Designing a minibinder against a Fabaceae ankyrin repeat protein

The surface this binder covers is mostly helical, a stretch of aromatic and aliphatic side chains bordered by a lysine at one end and two glutamates at the other. It belongs to the target, a putative ankyrin repeat-containing domain-containing protein from Fabaceae, and the sequence shown may be a single domain.

Target sequence: MLDDNDITLQDMNGNTAFFIAAAAGNMKIVDLMLKINPKLPIIKGAKGCAPIQYAALQGRYKMTWHLYDETIHCFEEKDWELLFFACIYTGIYGKYY

Starting binder sequence: MSGAERRERRRNRRQALIVAYAAGLQVLRQVRRRAREEGEPDPAKERLVISDLEELEVLIPAV

A model of the two together, with the target as the first chain:
């Protein structure tokens, strides 16, 4: 069983298990992990991306919406730009452009 | 794929476009703040952000 310290561990690319679950769109795992440590959404992983930004880049739209309120309180200017770009790229140039 | 699944996919995409719009408003606010408070106008970036926001205003109700 993971505890608070174990579930914040980052792999060799800087990614937490939460980050990977968010990128995969695994809502059940994300919700379970949020109950253990609600600060997981703000831990940045690969290339300085928060889980919401990578979820957006992977087209995980439901996950992006789900993580929004829990993530944005720590956003700096570059974080808003990356989120904006990720959503535009996958939302406008993807299936519906 | 069922009709219910197709409707869910469209709803999820619309939600992401709404997130994009909210993020874009924050970006625009910050571009304007830097121009006003730091003397660092970036009219090209401002125009690009506004253009994207206008496109989102069309896309969100259409999806």
């Amino acid at each position: 069983m993971l505890d608070d310290n174990d579930i914040t561990l980052q792999d060799m690319n800087g990614n937490t298990a939460f980050f990977i679950a968010a990128a995969a769109g695994n809502m059940k795992i994300v919700d379970l992990m949020l109950k253990i440590n609600p600060k997981l959404p703000i831990i940045k992983g690969a290339k300085g991306c928060a889980p919401i930004q990578y979820a957006a880049l992977q087209g995980r739209y439901k996950m992006t919406w789900h993580l929004y309120d829990e993530t944005i309180h720590c956003f700096e200017e570059k974080d808003w730009e990356l989120l904006f770009f990720a959503c535009i790229y996958t939302g406008i140039y993807g299936k519906y452009y | 794929m069922s009709g219910a699944e197709r409707r869910e996919r469209r709803r999820n995409r619309r939600q992401a476009l709404i997130v994009a719009y909210a993020a874009g408003l924050q970006v625009l606010r910050q571009v304007r703040r830097r121009a006003r408070e730091e003397g660092e106008p970036d009219p090209a970036k401002e125009r690009l952000v506004i253009s994207d926001l206008e496109e989102l205003e069309v896309l969100i109700p259409a999806v």

The 63-residue binder meets this surface with two helices. The first runs past target Tyr61, Trp65 and Trp80, and the second lies against target Phe84, Ile88 and Ile92. All structures and binding effects here come from a computer model, not from measurement.

Each round mutates the working design, meaning the best design so far, and is judged against it. Mutations are always in the binder and are carried forward only where stated.

Round 1. Q: What do Gln15Arg and Val27Asn do together in the first helix? A: The pair underperforms badly in silico. Binder position 15 rests on target Trp65 either way. Binder Val27 touches target Trp80 and Glu81, whereas asparagine leaves Trp80, meets Phe84 and hydrogen-bonds to the Glu81 backbone. Placing a polar amide among aromatic rings may cost more than it returns, even with new salt bridges nearby, but neither mutation is tested alone.

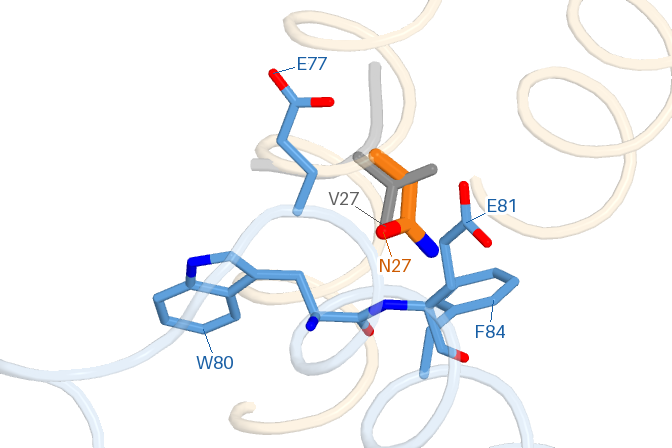
Val27Asn near target Glu77, Trp80, Glu81 and Phe84, with the old side chain in gray, the new one in orange and target residues in blue. Each close-up shows one of several predicted models, with close polar atoms joined by dashes; a bond that most other predictions lack is treated as absent in the text.

Round 2. Q: How do Gly24Tyr and Arg34Trp fare in the first helix? A: The predicted effect is strongly negative. Originally, binder Gly24 only grazes target Phe84, as binder Arg34 does target Glu77. The variant cannot be placed reliably, so its contacts are unknown. A tyrosine may not fit where a glycine faces the target, though the tryptophan could also be responsible.

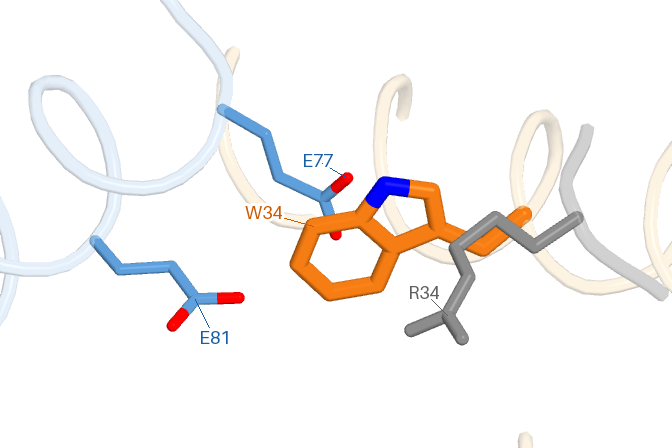
Arg34Trp, overlaid on the earlier design's pose, near target Glu77 and Glu81.

Round 3. Q: What follows from Ala20Asn with Lys45Glu, one in each helix? A: The variant comes out behind in the prediction. Binder Ala20 sits on target Cys87, and asparagine extends to Phe84 and Ile88, bringing a polar group into nonpolar surroundings. At binder position 45, a salt bridge with target Glu81 gives way to two neighboring negative charges. Either change could account for the loss.

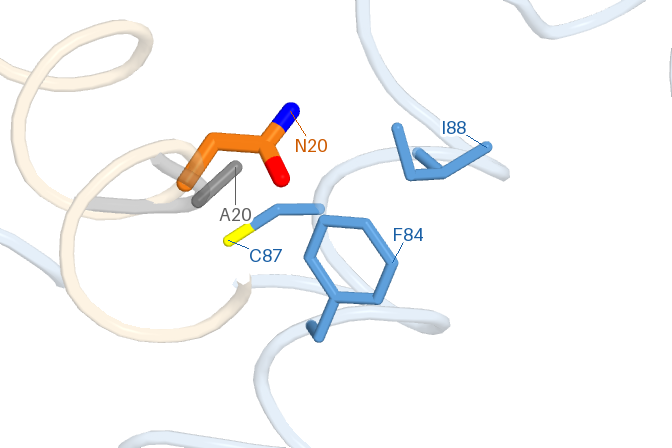
Ala20Asn beside target Phe84, Cys87 and Ile88.

Round 4. Q: What does Arg13Glu do in the first helix? A: The predicted effect is about neutral. The binder's arginine hydrogen-bonds to the backbone of target Gly91, while glutamate merely brushes target Tyr61. Binder Arg33 and Arg34 gain salt bridges with target Glu77 and Glu81, so the lost bond may be either minor or compensated.

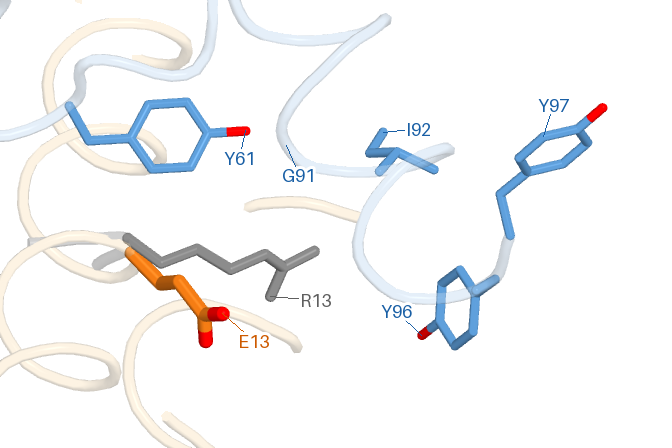
Arg13Glu with target Tyr61, Gly91 and Ile92.

Round 5. Q: How does Leu56Tyr fare in the second helix? A: It is computed to be highly unfavorable. Binder Leu56 lies against target Ile88 and Ile92, and tyrosine keeps only Ile92. The first helix also loses contacts with target Lys62 and Gly91. A long, rigid ring probably fits these branched side chains less well than leucine does.

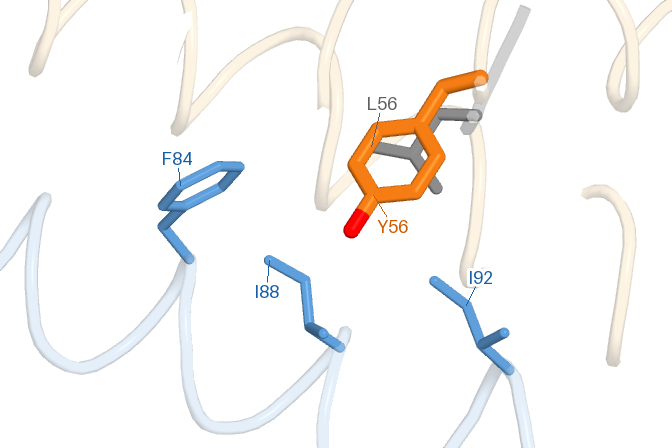
Leu56Tyr near target Phe84, Ile88 and Ile92.

Round 6. Q: What about Glu55Leu, one position earlier? A: It underperforms in silico. Both side chains make only glancing contact with target Ile92, so the contacts do not explain the result.

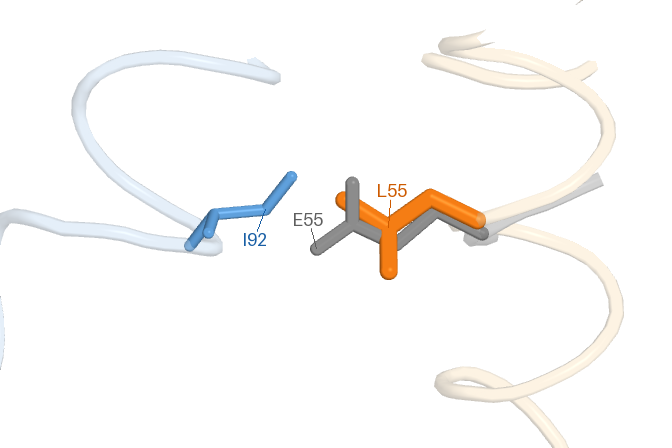
Glu55Leu beside target Ile92.

Round 7. Q: What do Arg13Tyr and Lys45Tyr do together? A: The pair outperforms the working design in silico, and both are carried forward. Binder Tyr13 lies against target Tyr61 and Gly91, where arginine offered a backbone hydrogen bond. Binder Tyr45 trades the salt bridge with target Glu81 for a hydrogen bond and also reaches target Phe85. Binder Arg33 and Arg34 gain salt bridges too. Added aromatic contact at both ends of the site plausibly helps, though the credit cannot be divided.

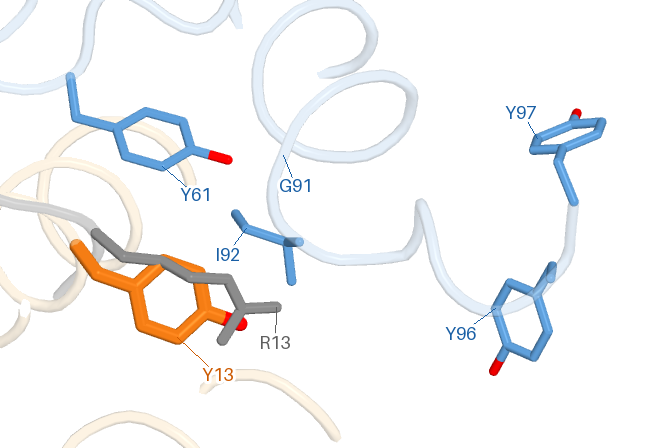
Arg13Tyr with target Tyr61, Gly91 and Ile92.

Round 8. Q: How do Tyr13Glu and Gln26Val fare in the first helix? A: The predicted effect is negative. Binder Glu13 gives up the ring's contacts with target Tyr61 and Gly91 and scarcely reaches Lys95. Binder position 26 stays on target Trp80. Losing the tyrosine is the more visible change and a likely cause, but the valine may contribute.

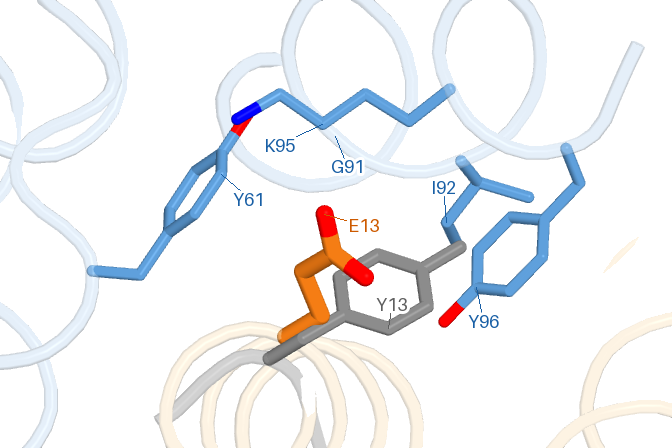
Tyr13Glu near target Tyr61, Gly91 and Lys95.

Round 9. Q: What follows from Gln30Glu with Val49Ala, one in each helix? A: The variant comes out far behind in the prediction. Beforehand, binder Gln30 touches target Glu77 and binder Val49 touches target Phe84. Afterward, no dependable arrangement emerges. Repulsion between glutamates and reduced nonpolar contact are both possible reasons.

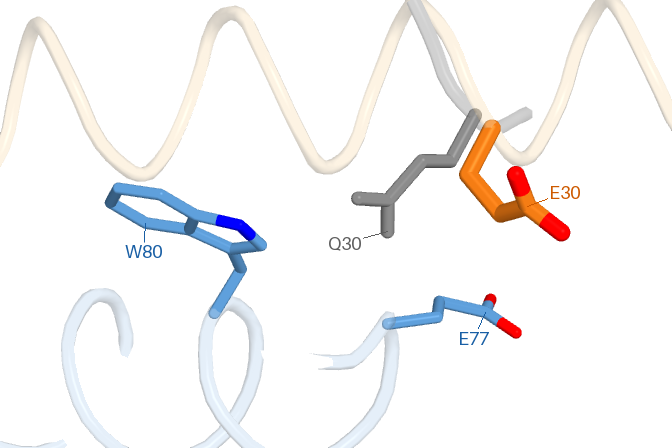
Gln30Glu beside target Glu77 and Trp80.

Round 10. Q: What does Ala16Trp do in the first helix? A: It is computed to be unfavorable. Binder Ala16 touches only target Tyr61. Tryptophan adds target Ala56, Thr64, Cys87 and Thr90, with a hydrogen bond to the Cys87 backbone. These gains do not explain the loss, although so large a ring may fit only with strain.

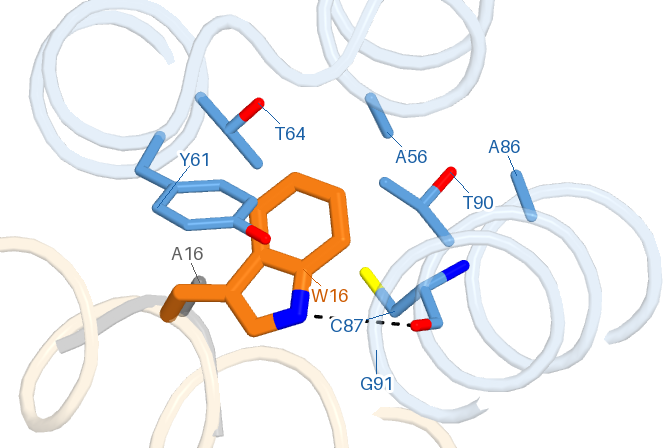
Ala16Trp among target Ala56, Tyr61, Thr64, Cys87 and Thr90.

Round 11. Q: How do Gln26Arg and Asp52Thr fare? A: They underperform in silico. Binder position 26 still meets target Trp80, and position 52, in the second helix, still meets target Phe84 and Ile88. Binder Ala20 loses touch with target Cys87, which may reflect a small change in seating, but the contacts single out neither mutation.

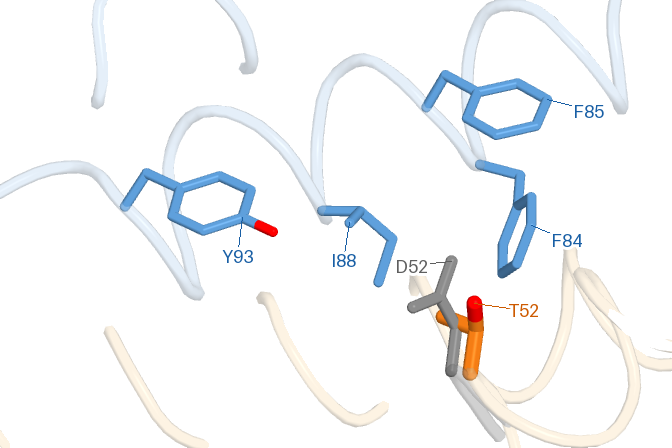
Asp52Thr near target Phe84, Phe85, Ile88 and Tyr93.

Round 12. Q: What happens with Arg34Ile and Val49Trp? A: The predicted effect is negative and large. Binder Ile34 cannot keep the arginine's salt bridges with target Glu77 and Glu81. Binder Trp49 spreads from target Phe84 onto Glu81 and Phe85, and the whole binder shifts, losing contacts with target Tyr61, Lys62 and Trp65. The added bulk may lever the first helix out of place, and the missing charge may matter too.

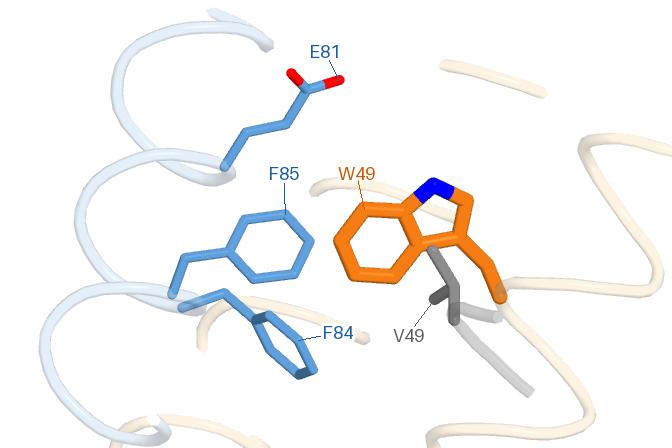
Val49Trp with target Glu81, Phe84 and Phe85.

Round 13. Q: What does Ala16Phe do in the first helix? A: It comes out ahead in the prediction and joins the working design. Where alanine meets only target Tyr61, phenylalanine also reaches target Ala56, Thr64, Cys87 and Gly91. Binder Glu55 now settles against target Ile92. Taken with round 10, this suggests a pocket that alanine underfills, phenylalanine suits and tryptophan crowds.

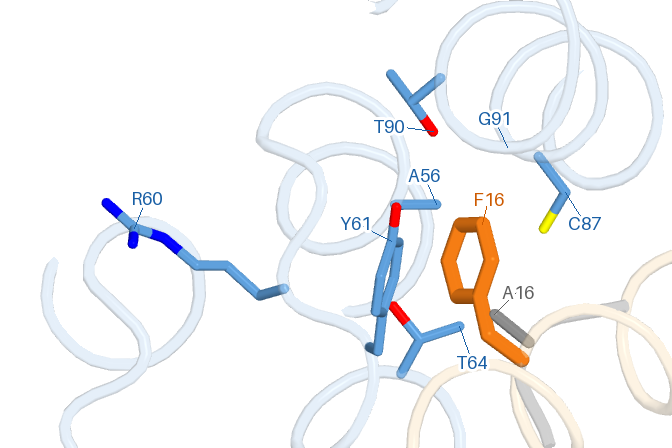
Ala16Phe among target Ala56, Tyr61, Thr64, Cys87 and Gly91.

Round 14. Q: How do Arg33Leu and Glu55Ser fare? A: They come out about level in the prediction. Binder Leu33 loses the salt bridge with target Glu77 and finds no lasting contact, while binder Ser55 largely withdraws from target Ile92. The bridge from binder Arg34 to target Glu81 also goes. These peripheral contacts appear to contribute little.

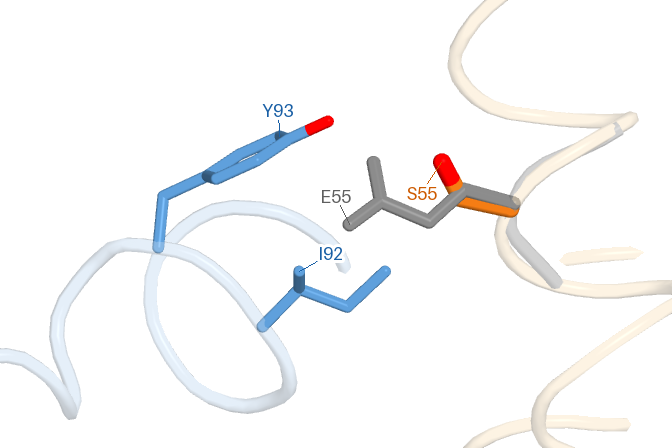
Glu55Ser beside target Ile92 and Tyr93.

Round 15. Q: What about Leu48Glu with Glu55Thr in the second helix? A: The pair is computed to be roughly neutral. Binder Leu48 rests on target Phe85, which glutamate only skims, and binder Thr55 keeps the contact with target Ile92. The leucine's contact seems dispensable, unless the threonine offsets its loss.

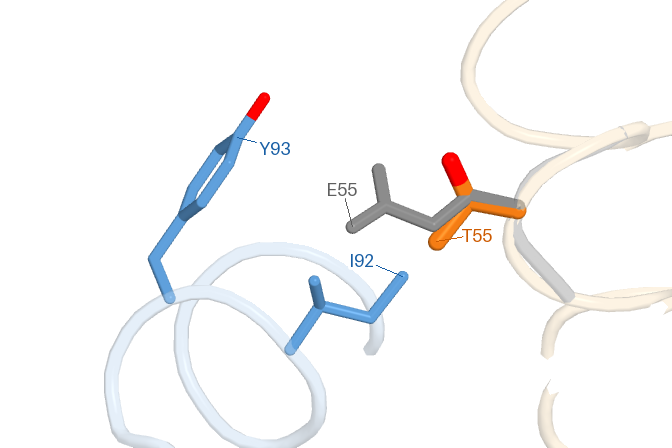
Glu55Thr beside target Ile92 and Tyr93.

Round 16. Q: What do Tyr13Phe and Arg33Pro do together? A: They underperform severely in silico. In the working design, binder Tyr13 touches target Tyr61 and hydrogen-bonds to the Gly91 backbone, while binder Arg33 pairs with target Glu77. The variant's placement is too uncertain to describe. Since leucine is tolerated at position 33, lost charge is an unlikely explanation. Proline may disrupt the helix, the tyrosine hydroxyl may matter, or both.

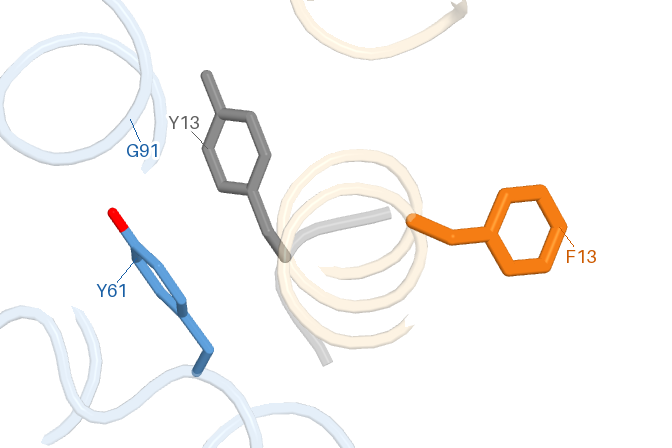
Tyr13Phe, overlaid on the earlier design's pose, near target Tyr61 and Gly91.

Round 17. Q: How does Val49Ala fare alone? A: It performs about equally in silico. Alanine hardly reaches target Phe84, which valine touches, and binder Tyr45 and Leu48 lose their contacts with target Phe85. The hydrogen bond to target Glu81 disappears as well. This tolerance points toward Gln30Glu, or the combination, as the trouble in round 9, although that design lacked binder Phe16.

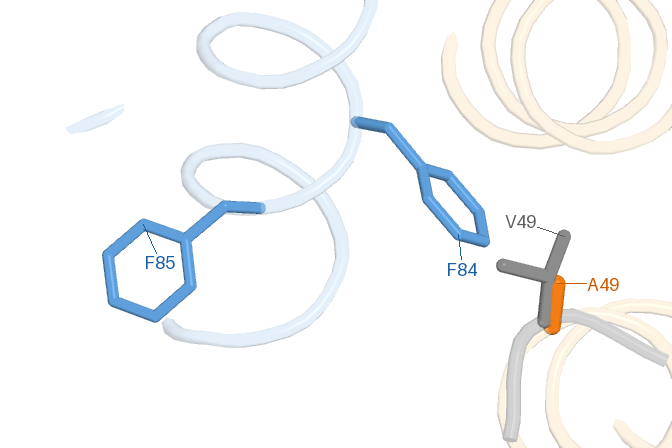
Val49Ala near target Phe84 and Phe85.

Round 18. Q: What follows from Tyr45Lys with Asp52Leu? A: The predicted effect is close to nil. Binder Lys45 restores the salt bridge with target Glu81 but gives up Phe85, and binder Leu52 covers target Phe84 and Ile88 as aspartate does. Tyrosine may therefore be optional at position 45, or the leucine may make up for it.

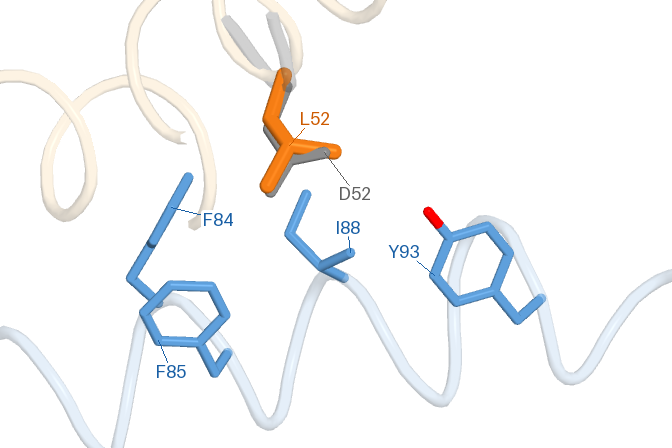
Asp52Leu near target Phe84, Phe85, Ile88 and Tyr93.

Round 19. Q: What does Gln30Pro do in the first helix? A: It comes out roughly even in the prediction. Proline stays against target Glu77, as glutamine does, while binder Arg33 and Arg34 lose their respective bridges to target Glu77 and Glu81. Those bridges again look expendable, and proline appears tolerable at this spot despite its tendency to disturb helices.

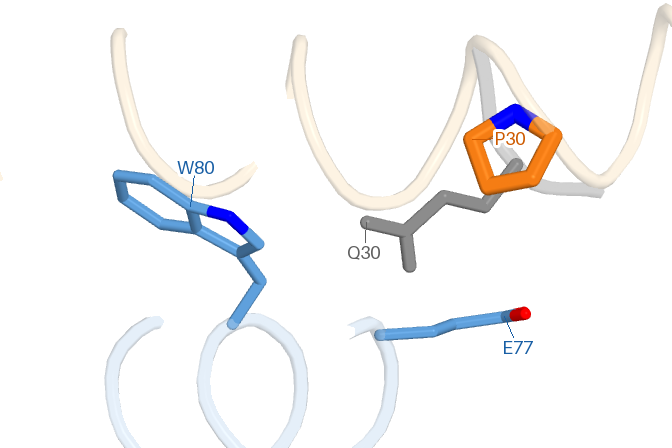
Gln30Pro beside target Glu77 and Trp80.

The best design overall is the one from round 13, carrying Arg13Tyr, Ala16Phe and Lys45Tyr. It far outperforms the starting binder in silico, and its interface is predicted with confidence.

Final binder sequence: MSGAERRERRRNYRQFLIVAYAAGLQVLRQVRRRAREEGEPDPAYERLVISDLEELEVLIPAV

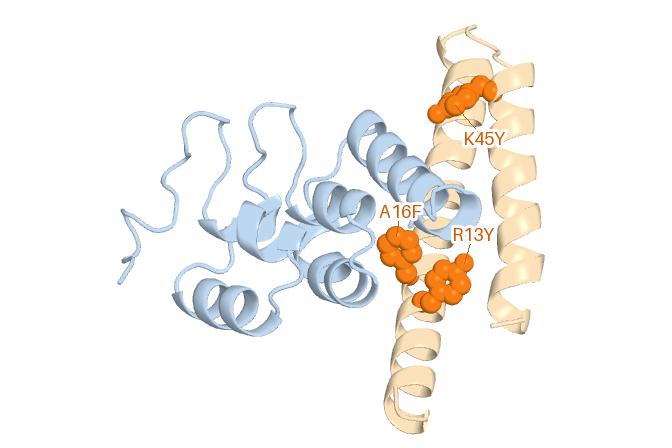
The final complex, with the target in pale blue, the binder in pale orange and side chains that differ from the start as orange spheres.

The predictions favor a binder that brings well-sized aromatic rings to the region around target Tyr61 and Gly91. The clearest preference is for phenylalanine at binder position 16, over both alanine and tryptophan. Tyrosine at position 13 also appears favored, though that evidence comes from paired mutations.

Along the rest of the first helix, the favored design keeps binder Ile18 and Val19 on target Trp65, small alanines at positions 20 and 23 against target Cys87, Leu83 and Phe84, and binder Val27 on target Trp80. Most of this core is supported by modelled contacts rather than single mutations. In the second helix, leucine at position 56 suits target Ile88 and Ile92 far better than tyrosine. Position 45 can offer target Glu81 a tyrosine or a lysine. Binder positions 48 and 52 and the outer salt bridges allow some variation, and position 55 accepts serine or threonine in paired mutations but fares worse with leucine.

The predictions argue against oversized rings at binder positions 16 and 56. Less certainly, because the mutations come in pairs, they also disfavor bulk at 24 and 49, polar amides at 20 and 27, proline at 33, and negative charges at 30 and 45, which face the target's glutamates.